# Designing a nanobody against a DUF6941 family protein

The target is a DUF6941 family protein from Bacillaceae.

Target sequence, possibly a single domain of the protein: MPKVATFMYCERAEQDQNGKIQISNPLLAMIPLYVPGTFSFSVVFSVTGITIDQDNSIRILFKGPNESEAPLVDTGDALIPKGALDTPIDTRDVPIEFKGMMFNLDFRNINLKYEGIYTSIVYINGDLTGEFPIYVKAGEPQ

Starting nanobody, numbered sequentially rather than by an antibody scheme: EVQLVESGGGVVQPGGSLRLSCVASRIISTMSFLAWYRQTPGNQRDWLATILSISSIYYADSVKGRFTVSRDNAKNTVYLQMNSLRPEDTALYYCRDFISGYWGQGTLVTVSS

This is the structural model for those sequences.
Amino acid sequence: MPKVATFMYCERAEQDQNGKIQISNPLLAMIPLYVPGTFSFSVVFSVTGITIDQDNSIRILFKGPNESEAPLVDTGDALIPKGALDTPIDTRDVPIEFKGMMFNLDFRNINLKYEGIYTSIVYINGDLTGEFPIYVKAGEPQ
Amino acid sequence: EVQLVESGGGVVQPGGSLRLSCVASRIISTMSFLAWYRQTPGNQRDWLATILSISSIYYADSVKGRFTVSRDNAKNTVYLQMNSLRPEDTALYYCRDFISGYWGQGTLVTVSS
């Protein structure tokens, strides 16, 4: 059964040439200079328990606190093709349920209209698989 | 409205090479979750390759070893390098950025003698 594990908001995440992720400034809350205002951030998470012998789908949303408004981000269903893993295939002794994929999604200049709780939502194969809230509050004037 | 623009298509002899580009008209992501597809008339789009932002790049068996995806973050551009081209590679080639949800309009590749 698919699971989202290790979900983190951060200021920036970059993938090095070996496919390894480097995470800068994990975030407990988003503190833009102004609300309303723009904010750039990354989310890093892993998915385990997907079946590598078939195609899978993933959909990621980022929603604001006002439920009546459309999500700020909606990827739609994206193909995770059969055989896709970010664990090297030649590590054959690793049980399949511990193999997974790391996602680094980078969101640039997202318009945050409101202070309050924003939520990242992950669907795998159409099933709600995780919800990850974060609080947004405008920074203090400097 | 944000669009992706594919370019670099053209006519090439069998065994030749082409390099396609996919560029976002506005920066709303780093092109970190993206796939390449191609489509021939009367057929559905065929998946070719996927960048999964932390994962390795994955290829369909039909192009593995001949096609290579790369990314230039400074230019917000993803490339598809196509080598050892065959007549059956003739198609309209598309990119899709999953973060923004946009498709490109496609660039035509014709492989003929």

All structures and binding outcomes described here are computed predictions, not laboratory measurements.

## Side chains of CDR2 and CDR3

What happens when Y58D replaces a tyrosine in the binder's CDR2 with aspartate?

Result: The variant is a far poorer predicted binder than the starting design. Y58 rests against A84, in a loop of the target, whereas with D58 the nanobody cannot be placed reliably. A short, charged side chain is probably a poor substitute for a ring lying on a nonpolar surface. The starting sequence remains the working design, on which the next variant is built.

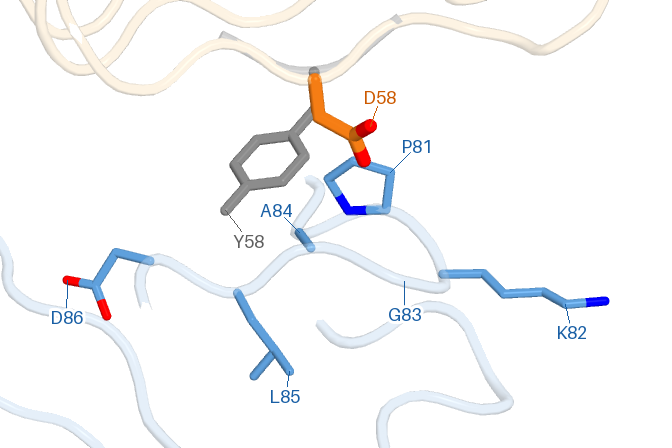
Y58D, laid onto the earlier design's pose near target P81, A84 and L85, with the old side chain in gray, the new one in orange and target residues in blue. Only one of the repeated predictions is pictured each time, with dashes for its possible hydrogen bonds; the text follows the consensus of the predictions, so the two can differ.

How does the design respond to F98L, which exchanges an aromatic ring in CDR3 for a branched aliphatic side chain?

Result: Predicted affinity decreases sharply. Binder F98 lies against target T75 and A78, and the leucine variant has no dependable pose to compare with it. Both side chains are nonpolar, so hydrophobicity alone seems insufficient at this position. The working design keeps F98.

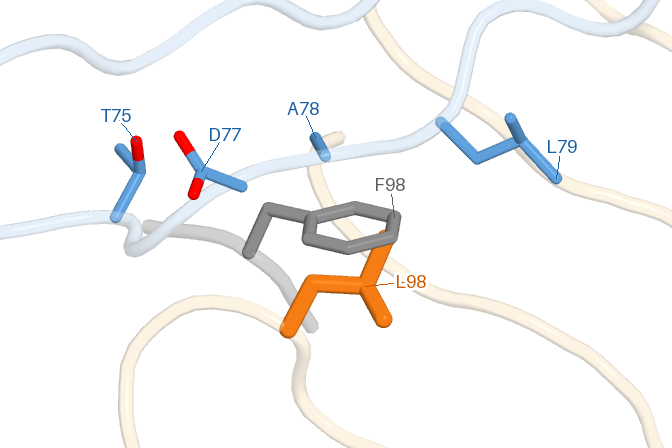
F98L beside target T75, D77, A78 and L79.

What is the effect of I54Y, which puts a tyrosine in place of a CDR2 isoleucine?

Result: Predicted affinity is essentially unchanged. Binder I54 touches target I21, M102 and N104, and its backbone forms a hydrogen bond with target Q15. Y54 retains only the contact with N104. The position appears to tolerate a different bulky residue, although the contacts do not explain why the losses cost so little. The substitution is not carried forward.

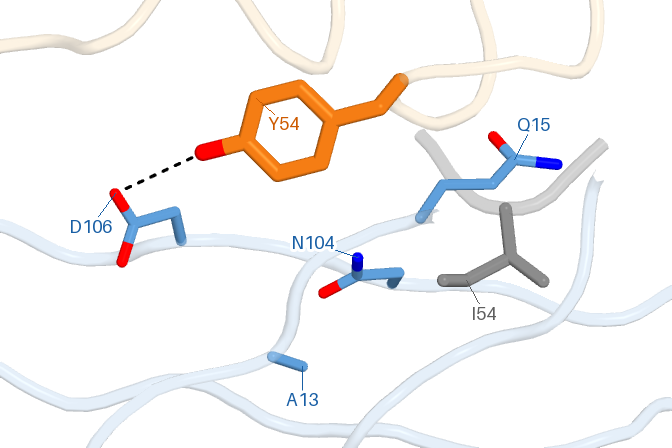
I54Y near target Q15, N104 and D106, with the old binder laid onto the new pose.

## CDR1 and position 99 of CDR3

S32D gives a small polar position in CDR1 a negative charge. How does this variant fare?

Result: The modelled interaction gets much weaker. Binder S32 only grazes target N104 and D106, yet with aspartate there the complex has no trustworthy arrangement. A plausible cause is repulsion between the new carboxylate and target D106, perhaps with crowding against the strand. A residue that makes little contact can still have little freedom to change, and S32 stays.

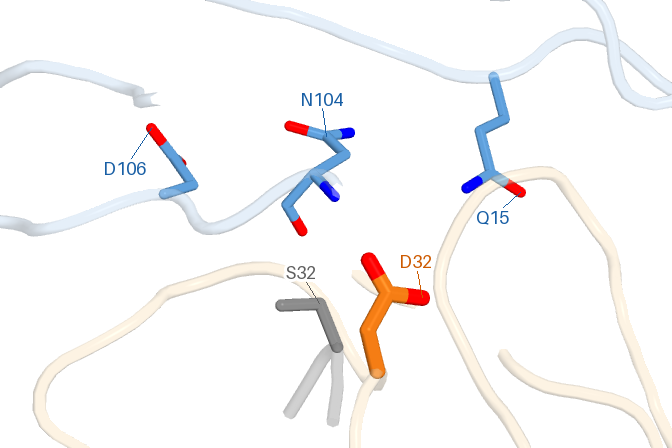
S32D with target Q15, N104 and D106.

What follows when T30I in CDR1 and I99T in CDR3 are made together?

Result: The pair is predicted to diminish binding greatly. In the working design, T30 sits against target D106, and I99 against the hydrophobic target residues L105 and F107. The variant yields no convincing pose. Either substitution could be a mismatch, since one removes a hydroxyl beside an acid and the other brings a hydroxyl to a nonpolar patch. Their effects cannot be separated, and neither is kept.

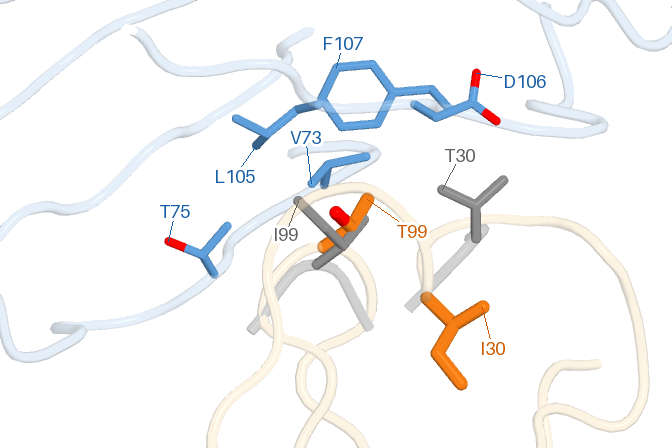
T30I and I99T near target V73, L105, D106 and F107.

## Along CDR2

What does L52F, a change from leucine to phenylalanine in CDR2, do to the design?

Result: The variant is a better predicted binder. L52 reaches only M101 on the target, while F52 also meets I80 and F103. The larger ring probably covers this hydrophobic surface more fully. Elsewhere, binder S32 gains a hydrogen bond to the backbone of target D106, and binder I54 loses touch with target I21. L52F enters the working design.

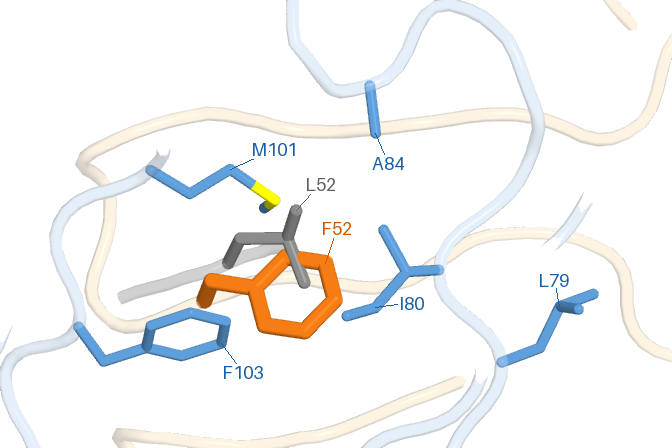
L52F among target I80, M101 and F103.

How do the CDR2 substitutions S56N and Y58F perform in combination?

Result: Together they are predicted to boost binding. Binder S56 has no consistent contact with the target, but N56 lies against target M101 and forms a hydrogen bond to the backbone of M102. Its longer amide side chain plausibly reaches a strand that serine cannot.

Binder Y58 by now touches target P81, A84 and M101 and is hydrogen bonded to the A84 backbone. F58 gives up that bond, keeps the packing and adds target I80. This variant alone cannot assign the gain to either substitution, and both are carried forward.

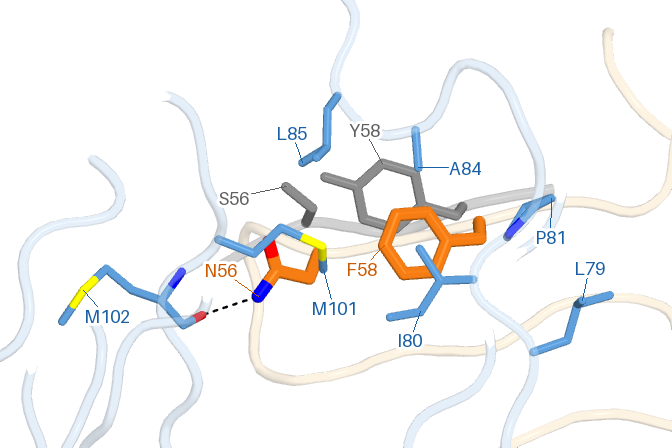
S56N and Y58F with target I80, P81, A84, M101 and M102.

## Along CDR3

What happens when F98M replaces the CDR3 phenylalanine with a flexible methionine?

Result: Predicted affinity increases. F98 presses against target T75 and A78, whereas M98 only brushes D74 and T75. New packing appears elsewhere, between binder S32 and target D106 and between binder I99 and target V73.

The contacts at position 98 do not themselves explain the gain. An unbranched chain may let neighbouring residues settle in a way that a ring or a branched leucine does not, though leucine was tried in an earlier design. M98 joins the working design.

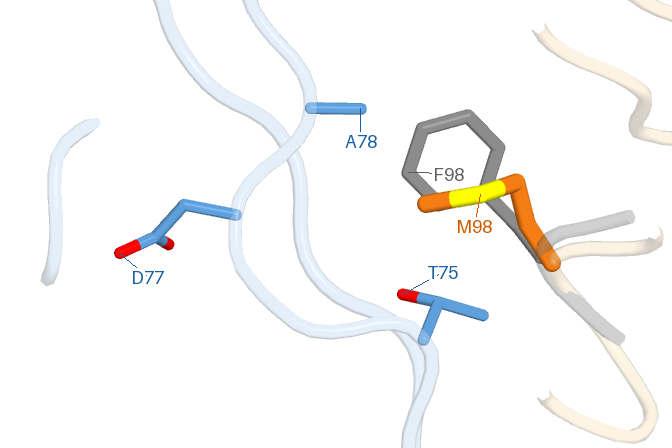
F98M beside target T75, D77 and A78.

What comes of pairing M98Y with G101N, both in CDR3?

Result: The modelled interaction becomes far weaker. Y98 recovers the packing against target T75 and A78 that phenylalanine had. Binder N101 skims target D74 and T75, where glycine made no lasting contact. Binder T30 and F52 gain contacts with target R108 and I80 respectively, and binder R96 forms a hydrogen bond to the target's T75 backbone.

However, binder S32 loses its packing against target L105 and D106, along with its hydrogen bond to the D106 backbone. That loss may outweigh the gains, but it cannot be pinned on either substitution. The working design retains M98 and G101.

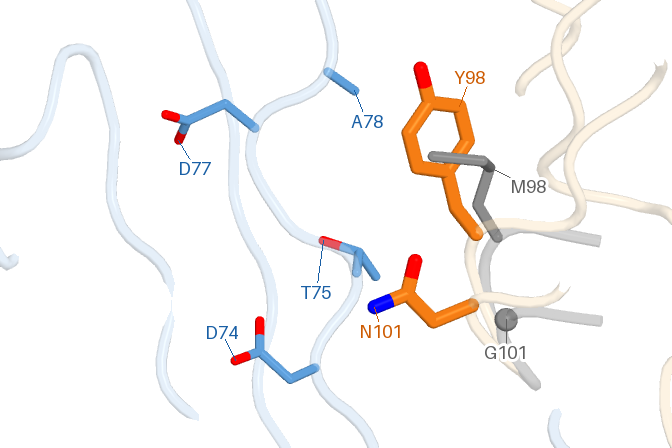
M98Y and G101N near target D74, T75, D77 and A78.

## Across CDR1 and CDR2

What is the effect of F58Y, which returns tyrosine to this CDR2 position while N56 stays in place?

Result: Predicted affinity decreases steeply. Y58 still meets target P81, A84 and M101, but it lacks the contact that F58 makes with I80. The added hydroxyl may keep the ring from seating in this nonpolar patch. The comparison isolates position 58 and favors phenylalanine in the present design, while leaving the contribution of N56 unsettled. F58 stays.

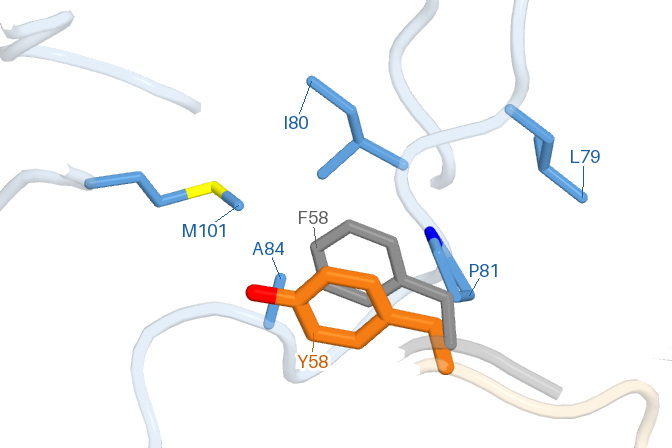
F58Y with target I80, P81, A84 and M101.

How does the design respond to S29Y, which swaps a CDR1 serine for tyrosine?

Result: The variant is a much poorer predicted binder. Binder S29 makes only glancing contact with target R108, and with Y29 no reliable complex emerges. The bulky ring might crowd the target or reshape CDR1, but there are no new contacts from which to judge. The substitution is dropped.

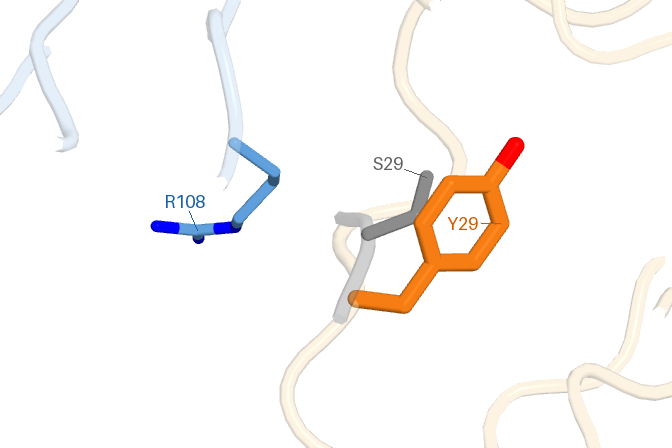
S29Y beside target R108.

What happens when F33S exchanges a CDR1 phenylalanine for serine?

Result: The substitution is predicted to diminish binding severely. Binder F33 spans target T75, A78 and L105, whereas S33 scarcely reaches L105. Binder I27 also loses its backbone hydrogen bond to target N109, and binder S32 its packing against L105. Binder F52 picks up target I58 and A78, and binder S53 picks up target N104, but these contacts apparently cannot make up for the missing nonpolar bulk. F33 is retained.

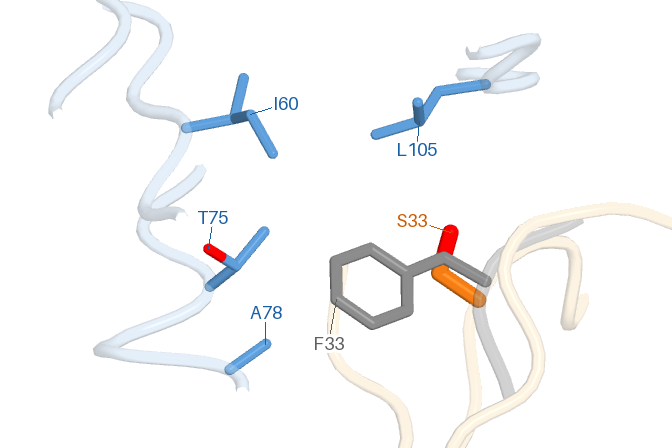
F33S among target I60, T75, A78 and L105.

And what happens when F33L puts leucine at the same position?

Result: The modelled interaction is about as strong as before. L33 reaches target T75, A78 and L105, just as F33 does. Binder T30, F52 and I54 gain contacts with target R108, A78 and Q17 respectively, while binder I99 loses target V73. Taken with the serine variant, this suggests that position 33 needs a sizeable hydrophobic side chain, which need not be aromatic. The working design is unchanged.

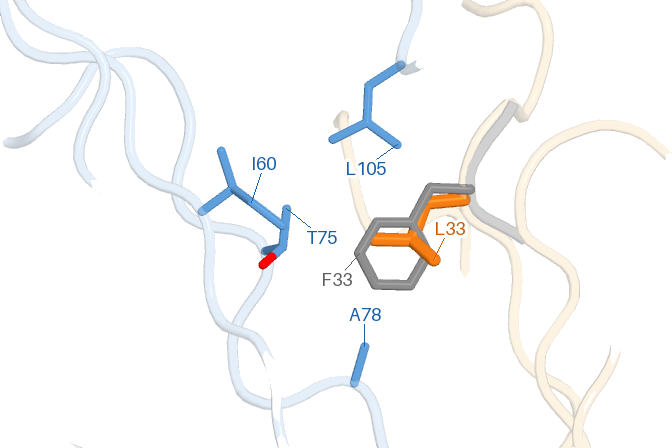
F33L among target I60, T75, A78 and L105.

What does F58I, from phenylalanine to isoleucine in CDR2, do to the design?

Result: Predicted affinity decreases by a wide margin. Binder I58 holds on to target P81 and A84 but misses I80 and M101, and the nanobody shifts on the target. Binder F52 now touches M101, but binder S32 loses its packing against target L105 and D106, and binder S55 its hydrogen bond to target Q15. The shorter, branched side chain seems unable to bridge the patch that a flat ring covers, so F58 is kept.

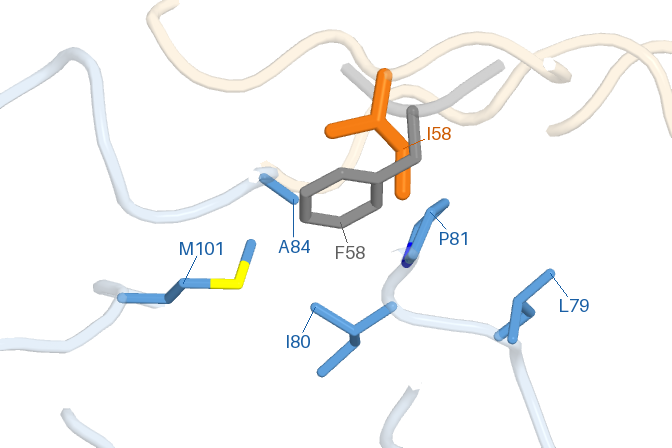
F58I with target I80, P81, A84 and M101.

How does the design fare when S55V replaces a CDR2 serine with valine?

Result: The modelled interaction gets much weaker. Binder S55 forms a hydrogen bond with target Q15, whereas V55, which has no hydroxyl, merely rests against it. The hydrogen bonds from the binder's I54 backbone to Q15 and from binder T30 to target D106 disappear too, as does the packing of binder S32 against D106. New contacts from binder T30 to target F107, and from binder F52 to target I58 and A78, do not appear to compensate. The site probably suits a small polar residue, and S55 stays.

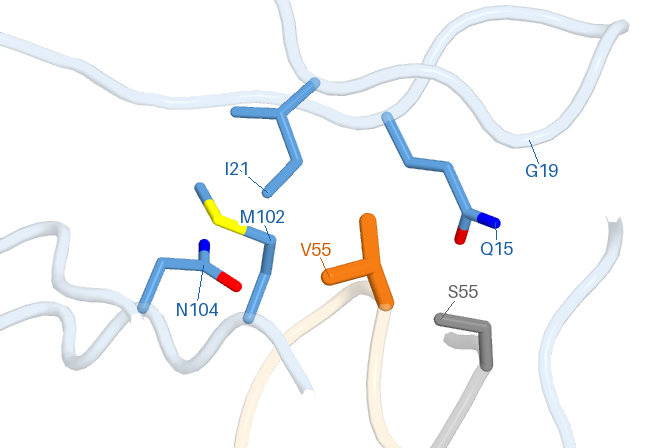
S55V near target Q15, I21, M102 and N104.

## The whole interface

The best design overall carries L52F, S56N, Y58F and F98M. It is a far better predicted binder than the starting nanobody, and its interface is modelled with confidence.

Final sequence: EVQLVESGGGVVQPGGSLRLSCVASRIISTMSFLAWYRQTPGNQRDWLATIFSISNIFYADSVKGRFTVSRDNAKNTVYLQMNSLRPEDTALYYCRDMISGYWGQGTLVTVSS

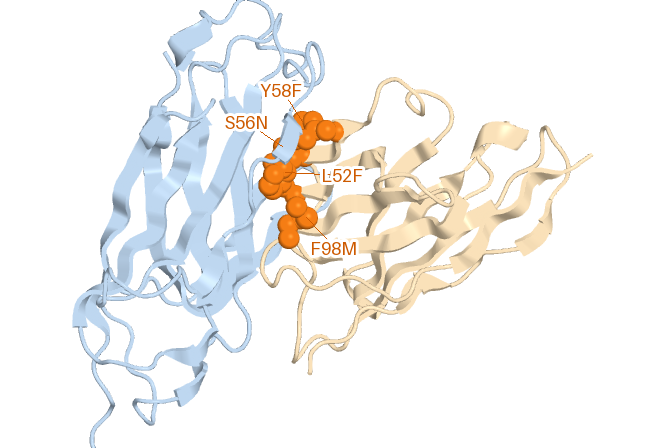
The whole final complex, with the target in pale blue, the binder in pale orange and the side chains that differ from the start as orange spheres.

The predictions favor a binder that covers the target's hydrophobic surface with side chains of suitable shape. Phenylalanine is preferred at binder position 58, over target I80, P81, A84 and M101, and at position 52, which in the final complex lies against target F103 and L105. Position 33 accepts phenylalanine or leucine against target T75, A78 and L105. Binder I99, on target V73, L105 and F107, and framework W47, on target L79 and P81, extend this nonpolar face, though neither is varied alone. At position 98, methionine is favored despite its light contact.

Alongside that face, the modelled interface relies on compact polar residues. Binder S32 forms a hydrogen bond with the backbone of target D106, and binder S55 with target Q15. Binder T30 bonds to target D106, and binder S53 and N56 to the target backbone at N104 and M102, although their individual worth is untested. Position 54 tolerates either isoleucine or tyrosine.

The predictions argue against aspartate at binder positions 32 and 58, tyrosine or isoleucine at 58, tyrosine at 29, serine at 33, valine at 55 and leucine at 98. They also disfavor T30I paired with I99T, and M98Y paired with G101N. Overall, they favor added hydrophobic packing when it leaves the hydrogen bonds to target Q15 and D106 intact.